The target is a RelE/ParE family toxin from a type II toxin-antitoxin system of Pseudidiomarina gelatinasegens: MTTTVNYSDAFISLLDAEFNYLRKKVGSRASADYLADIMRRFEGKVKAFPLSCPRCDEAMVLGYDDYYEFIDGKSQCRVIYRYHDQVTVLLFIRTRQNLRDQLLNLVLMTP

The starting design is a 72-residue minibinder: MSEDEKLAEKIEEIVEEFEEAVESGEADPSEGIASFLKFLRLMDEITDPKIKAKQEKAYEKFKKLFRRASRQ

Folding the sequences together gives this model.
Amino acid sequence: MTTTVNYSDAFISLLDAEFNYLRKKVGSRASADYLADIMRRFEGKVKAFPLSCPRCDEAMVLGYDDYYEFIDGKSQCRVIYRYHDQVTVLLFIRTRQNLRDQLLNLVLMTP
Amino acid sequence: MSEDEKLAEKIEEIVEEFEEAVESGEADPSEGIASFLKFLRLMDEITDPKIKAKQEKAYEKFKKLFRRASRQ
């Protein structure tokens, strides 16, 4: 009934980096809770409705039409995922800045 | 047992629980992400560098478990 969600190495590394950035500002517990809430909202939406998020424009410019962008309303953070029968979560970003470069690196580094 | 050793035991329990879910084929990756964030929090609380270094293996094991879940 619900769509399988998988997490890439790139996503895990970005989430780790975001935790380390945030913990210096608000402490480890608040940082982990904040990110967990974002991820809970993301998963609740994409497990039920994987096609409900808009296509990732930056990926479409590069020729990839199966990348999607979840924007978290509370934090304005974004989660980029690919959907082919399953959701594969690829990037966690706070801004669109450098997203094109991150997508190029991801595509070129993926075996 | 020291506070750092208690934290390390909690990390090992978190990894074991996620591993068991992946091995049974009933893994919910969303629970894996919550467990990973809890792992990051607990790692930050460990002060003894010897104990912290031992737990860095858990980080790589989380990555392997996420990869195994996606291949199933």
């Amino acid at each position: 009934m619900t769509t399988t969600v998988n997490y890439s190495d790139a996503f895990i590394s970005l989430l780790d980096a975001e935790f380390n950035y945030l913990r210096k500002k608000v402490g480890s517990r608040a940082s982990a809770d904040y990110l967990a809430d974002i991820m809970r909202r993301f998963e609740g939406k994409v497990k039920a409705f994987p096609l409900s998020c808009p296509r990732c424009d930056e990926a479409m410019v590069l020729g990839y039409d199966d990348y999607y962008e979840f924007i978290d309303g509370k934090s304005q953070c974004r989660v980029i995922y690919r959907y082919h029968d399953q959701v594969t979560v690829l990037l966690f970003i706070r801004t669109r800045q450098n997203l094109r470069d991150q997508l190029l690196n991801l595509v070129l580094m993926t075996p | 047992m020291s506070e750092d050793e208690k934290l390390a035991e909690k990390i090992e329990e978190i990894v074991e629980e996620f591993e068991e879910a992946v091995e049974s084929g009933e893994a919910d990756p969303s629970e894996g992400i919550a467990s990973f964030l809890k792992f990051l929090r607990l790692m930050d609380e460990i002060t003894d560098p010897k104990i912290k270094a031992k737990q860095e293996k858990a980080y790589e094991k989380f990555k392997k478990l996420f990869r195994r879940a996606s291949r199933q």

The site is mostly helical, with a strand (Val5 to Tyr7) at one edge. The target's Tyr7, Ile12, Leu15, Phe19, Leu35, Ala36 and Met39 form a hydrophobic surface, bordered by its Asp9, Asp16, Arg23, Arg29, Glu43 and Lys47. The binder lays Ile33, Phe36, Leu37 and Leu40 of helix 2 along this surface, while helix 3 reaches the strand, Asp9, Ile12 and Asp16. All structures and binding effects here come from computation, with nothing measured. Mutations are always in the binder, and the starting design is the initial running best.

Trial 1 combines Leu37Arg and Ser70Ala, and the variant is predicted to be a far weaker binder than the running best. No reliable pose emerges. Leu37 normally nestles against the target's Leu15, Leu35 and Ala36, so burying a charge there is a plausible cause, though a cost from Ala70, beside the target's Asn6, cannot be excluded.

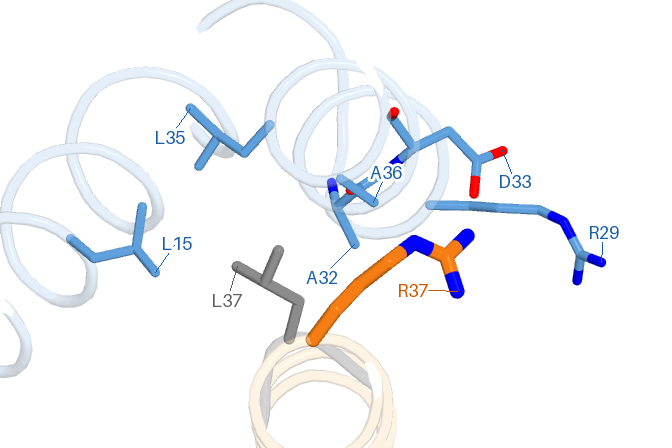
Leu37Arg, laid onto the earlier pose near the target's Leu15, Leu35 and Ala36, with the old side chain gray, the new one orange and target residues blue. Dashes in these pictures mark polar contacts in a single prediction; the description keeps to bonds found in a majority of the models.

Trial 2 is Ser70Asn, and its affinity is estimated to be close to that of the running best. Asn70 keeps serine's contact with the target's Asn6 and adds a hydrogen bond to the Tyr7 backbone, while the binder's Lys63 leaves Ile12. An exposed hydrogen bond may gain little over one made to water.

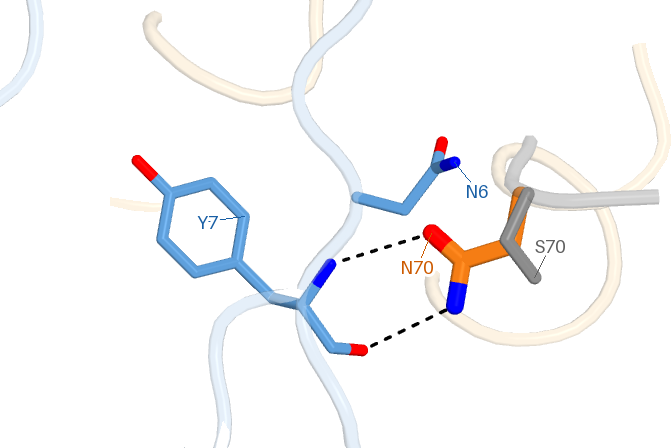
Ser70Asn with the target's Asn6 and Tyr7.

After Ala34Leu, in trial 3, the binder is predicted to bind more tightly. Alanine makes no lasting contact, whereas leucine reaches the target's Ala36, probably extending the hydrophobic seal. The binder's Ser30 no longer rests against the target's Glu43, though it can hydrogen-bond to it. This variant becomes the running best.

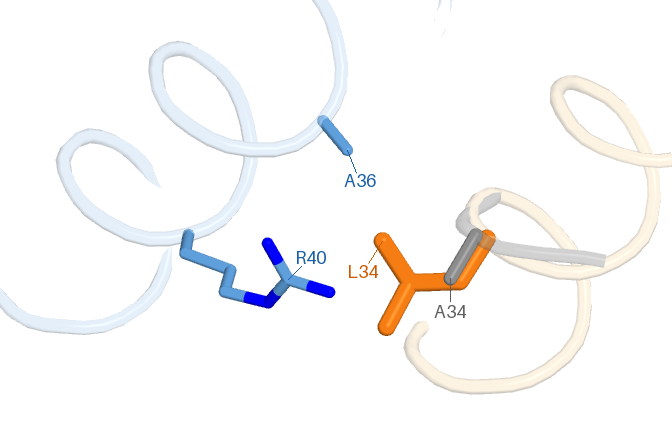
Ala34Leu with the target's Ala36 and Arg40.

When Phe36Lys and Phe66Tyr are introduced in trial 4, the modelled complex is far weaker. Lys36 forms a salt bridge with the target's Asp16 but gives up phenylalanine's contact with Leu15. Tyr66 keeps the target's Ile12 but loses Tyr7, and the binder's Pro29 slips from Val5 and Tyr7 to Asn6. The salt bridge apparently cannot repay the lost hydrophobic contacts.

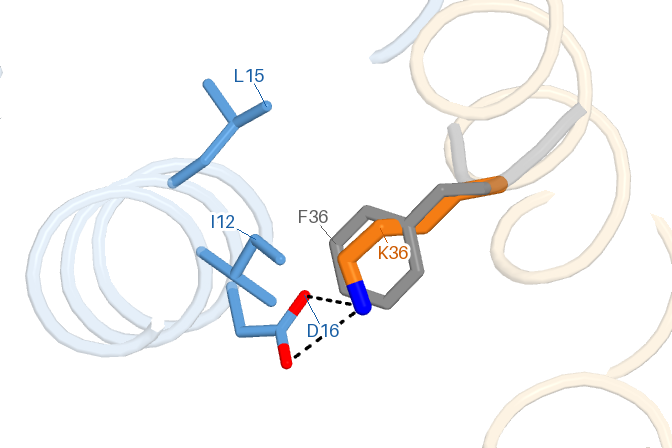
Phe36Lys with the target's Ile12, Leu15 and Asp16.

Trial 5 is Phe66Trp, and its predicted effect is to reduce binding. Tryptophan touches the target's Tyr7 and Ile12 just as phenylalanine does, but the binder's Pro29 loses Val5 and Tyr7, and Ser30 loses its hydrogen bond to Glu43. The larger ring may prop the start of helix 2 away from the target.

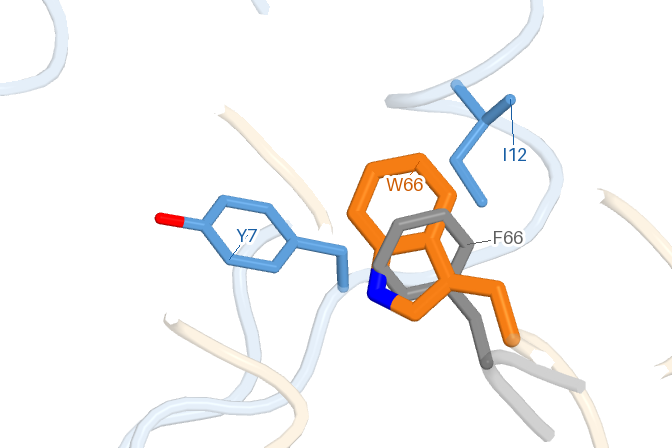
Phe66Trp with the target's Tyr7 and Ile12.

Trial 6 pairs Phe66Tyr with Ser70Ala, giving a weaker predicted binder than the running best. Both positions keep their target partners, and the binder's Phe36 gains Asp16. However, Pro29 again slides to Asn6, and the binder's Asp28 loses its salt bridge to Lys47. Crowding at position 66 would fit, but Ala70 may share the blame.

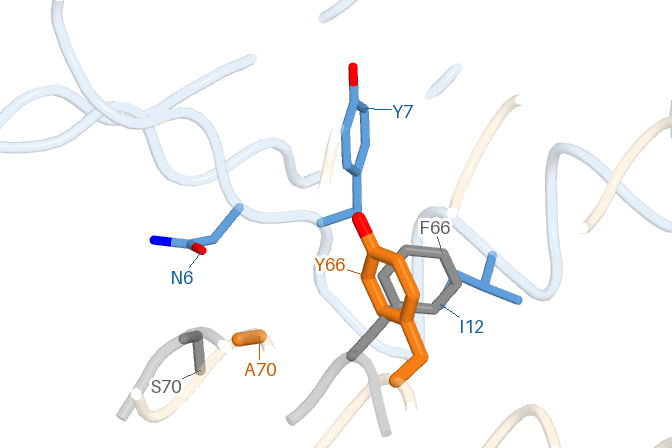
Phe66Tyr and Ser70Ala with the target's Asn6, Tyr7 and Ile12.

Trial 7 makes Phe36Leu and Arg41Ile, and affinity is estimated to be lower than that of the running best. Leu36 only grazes the target's Ile12 and Leu15, which the ring covers well. Ile41 removes a positive charge near the target's Arg29 and trades Ser28 for Ala32. Underfilling at position 36 seems the likelier cost, although the mutations are not separated.

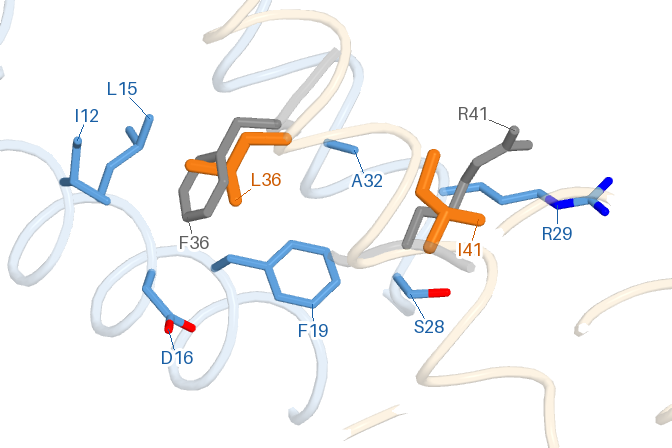
Arg41Ile and Phe36Leu with the target's Ile12, Leu15, Ser28, Arg29 and Ala32.

After Ser30His and Leu40Tyr, in trial 8, the binder is expected to bind far more loosely, and it cannot be placed with confidence. Ser30 normally hydrogen-bonds to the target's Glu43 and Lys47, while Leu40 fits against Asp16 and Phe19. Either ring could be too bulky for its spot.

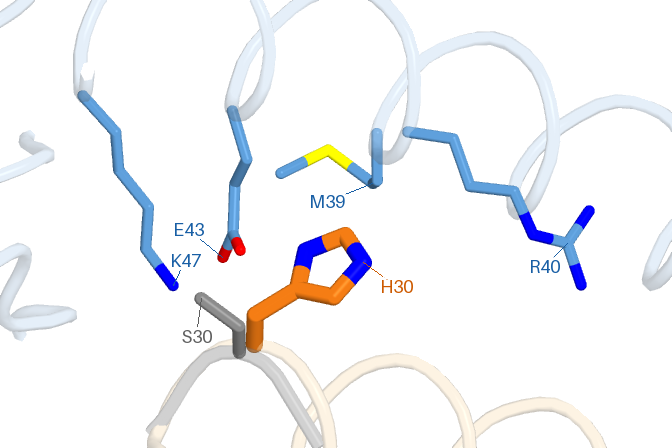
Ser30His with the target's Met39, Arg40, Glu43 and Lys47.

With Pro29Trp and Leu40Phe in trial 9, the complex is expected to be far weaker, again without a trustworthy pose. Tryptophan replaces a compact, helix-starting proline against the target's Val5 and Tyr7. This trial and the previous one both put a ring at position 40, suggesting limited room there, but neither isolates it.

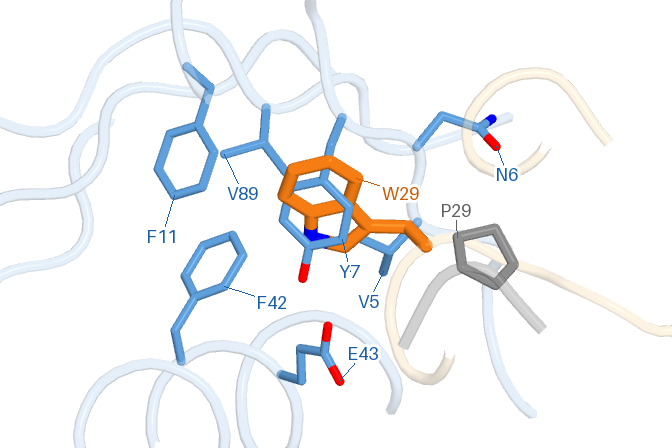
Pro29Trp, laid onto the earlier pose near the target's Val5, Tyr7, Phe11 and Phe42.

Trial 10 is Leu37Tyr, which is computed to reduce binding sharply. The model finds no dependable binding mode, and here a single mutation is responsible. The hollow between the target's Leu15, Leu35 and Ala36 seems to suit leucine and reject larger, more polar side chains, consistent with the arginine in trial 1.

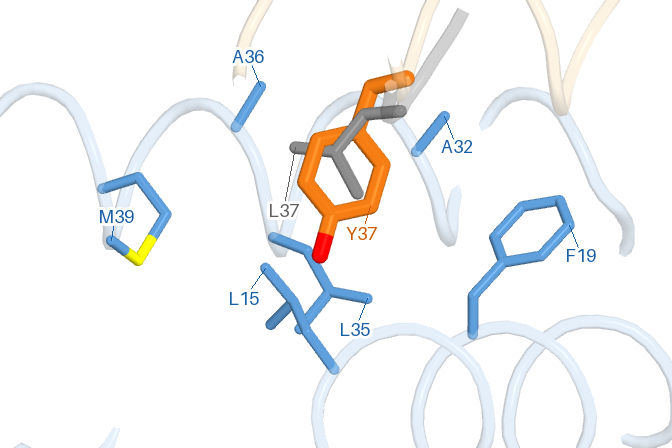
Leu37Tyr with the target's Leu15, Leu35, Ala36 and Met39.

The Arg41Met variant of trial 11 is predicted to bind about as well as the running best. Methionine keeps the target's Ser28 and Arg29, adds Ala32 and removes the like-charge pairing with Arg29. That pairing probably costs little, perhaps because flexible arginines can point their charges into water.

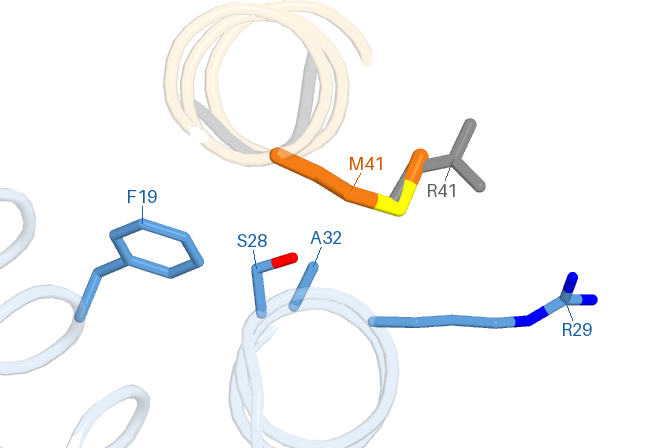
Arg41Met with the target's Ser28, Arg29 and Ala32.

Trial 12 combines Leu37Tyr and Leu40Asn, and its estimated affinity is far below that of the running best. The pose is again uncertain. Asn40 removes a greasy partner for the target's Phe19, but Tyr37 is already enough to cause such a drop, so this says little about position 40.

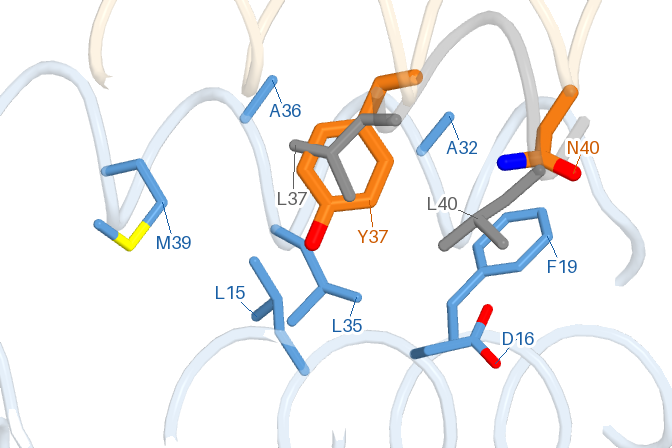
Leu37Tyr and Leu40Asn with the target's Leu15, Asp16, Phe19, Leu35 and Ala36.

After Glu45Leu and Arg67Glu, in trial 13, the binder is predicted to bind much more loosely. Glu45 only brushes the target's Ser28, and Leu45 finds no steady partner. Glu67 replaces a salt bridge to the target's Asp9 with a like charge, the pose shifts, and the binder's Phe36 loses Leu15. Repulsion is the natural suspect, though it is not tested alone.

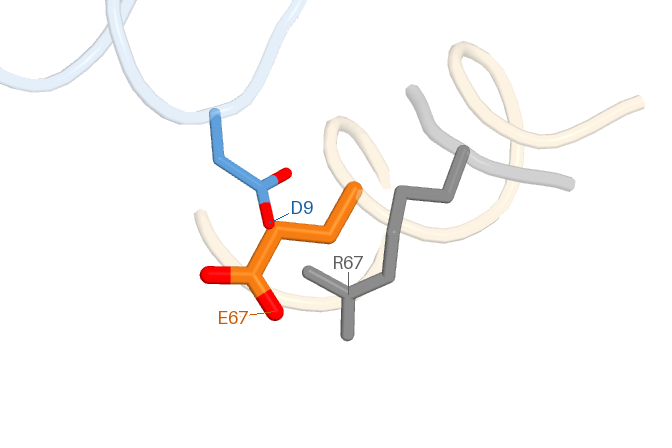
Arg67Glu with the target's Asp9.

When Ser70Asn is introduced in trial 14, now with Leu34 present, the modelled complex is about as tight as before. The hydrogen bond to the target's Tyr7 backbone returns, perhaps offset by the binder's Asp28, Pro29 and Ile33 losing Lys47, Val5 and Met39, respectively. The running best still carries only Ala34Leu.

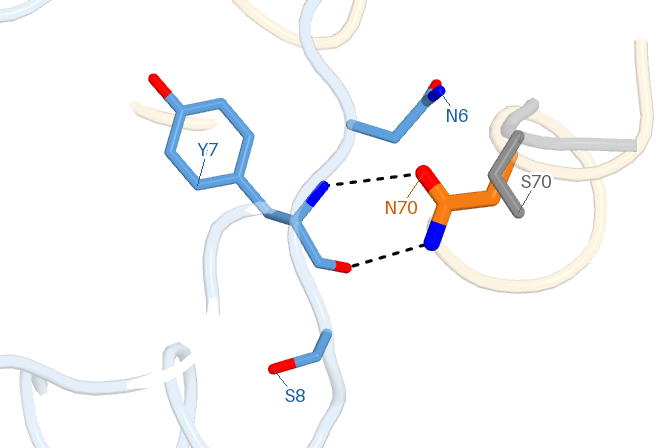
Ser70Asn with the target's Asn6, Tyr7 and Ser8.

Trial 15 pairs Phe66Leu with Ser70Asn, and the predicted effect is to improve binding. Leu66 keeps the target's Ile12 but releases Tyr7, which Asn70 now both leans on and hydrogen-bonds through the backbone. The binder's Phe36 gains Asp16. Since Asn70 alone is neutral, Leu66 seems to make the difference, perhaps by letting helix 3 settle closer. Pro29 and Asp28 lose contacts here too, so those losses alone cannot explain trials 5 and 6. Both mutations join the running best.

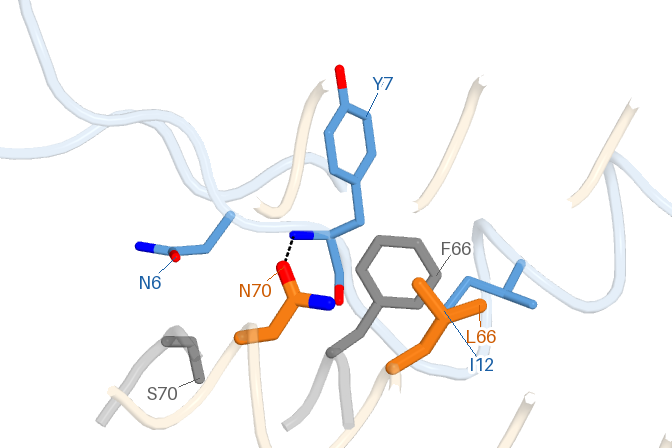
Ser70Asn and Phe66Leu with the target's Asn6, Tyr7 and Ile12.

Trial 16 makes Ala69Gln and Asn70Asp, yielding a far weaker predicted binder than the running best. Gln69, like alanine, hardly reaches the target's Asn6. Asp70 only skims the strand and loses the hydrogen bond to Tyr7, plausibly because a carboxylate lacks asparagine's donor group. The binder's Asp44 also leaves Phe19, and contacts gained by Asp28, Pro29 and Leu34 do not appear to compensate.

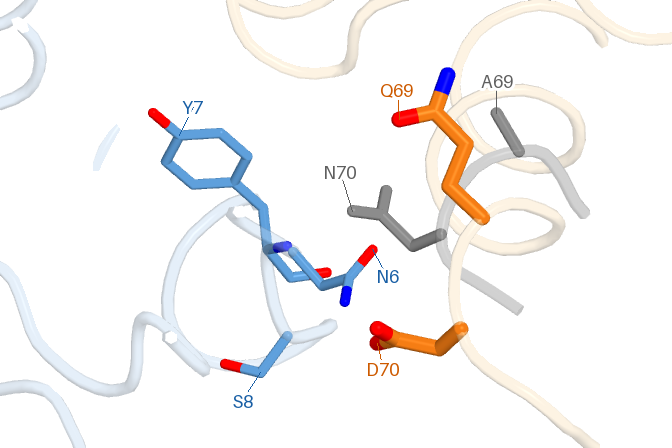
Asn70Asp and Ala69Gln with the target's Asn6, Tyr7 and Ser8.

The best design overall comes from trial 15 and carries Ala34Leu, Phe66Leu and Ser70Asn. It has a confidently modelled interface and is predicted to bind far better than the start: MSEDEKLAEKIEEIVEEFEEAVESGEADPSEGILSFLKFLRLMDEITDPKIKAKQEKAYEKFKKLLRRANRQ

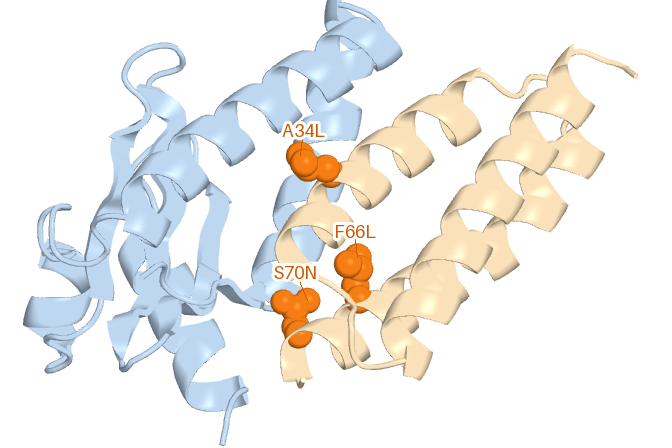
The final complex, with the target pale blue, the binder pale orange and side chains that differ from the start as orange spheres.

For this target, the predictions favor a closely fitted hydrophobic face on binder helix 2. That means leucine at 37 against the target's Leu15, Leu35 and Ala36, and leucine at 34 over Ala36. Less directly, they support phenylalanine at 36 on Ile12 and leucine at 40 beside Phe19. On helix 3, they favor leucine at 66 against Ile12, together with asparagine at 70 bonding to the Tyr7 backbone.

Around the rim, they suggest keeping the binder's Ser30 by Glu43 and Lys47 and its Arg67 by Asp9, while position 41 accepts arginine or methionine. The binder's Ile33 on the hydrophobic surface, Asp44 paired with Arg23 and Tyr59 bonded to Asp16 also carry the modelled interface, but are never varied. The clearest things to avoid are tyrosine at 37 and tryptophan at 66. On the weaker evidence of paired mutations, the predictions also disfavor charges at 36 or 37, aromatic rings at 29, 30 or 40, tyrosine at 66, and acidic side chains at 67 or 70.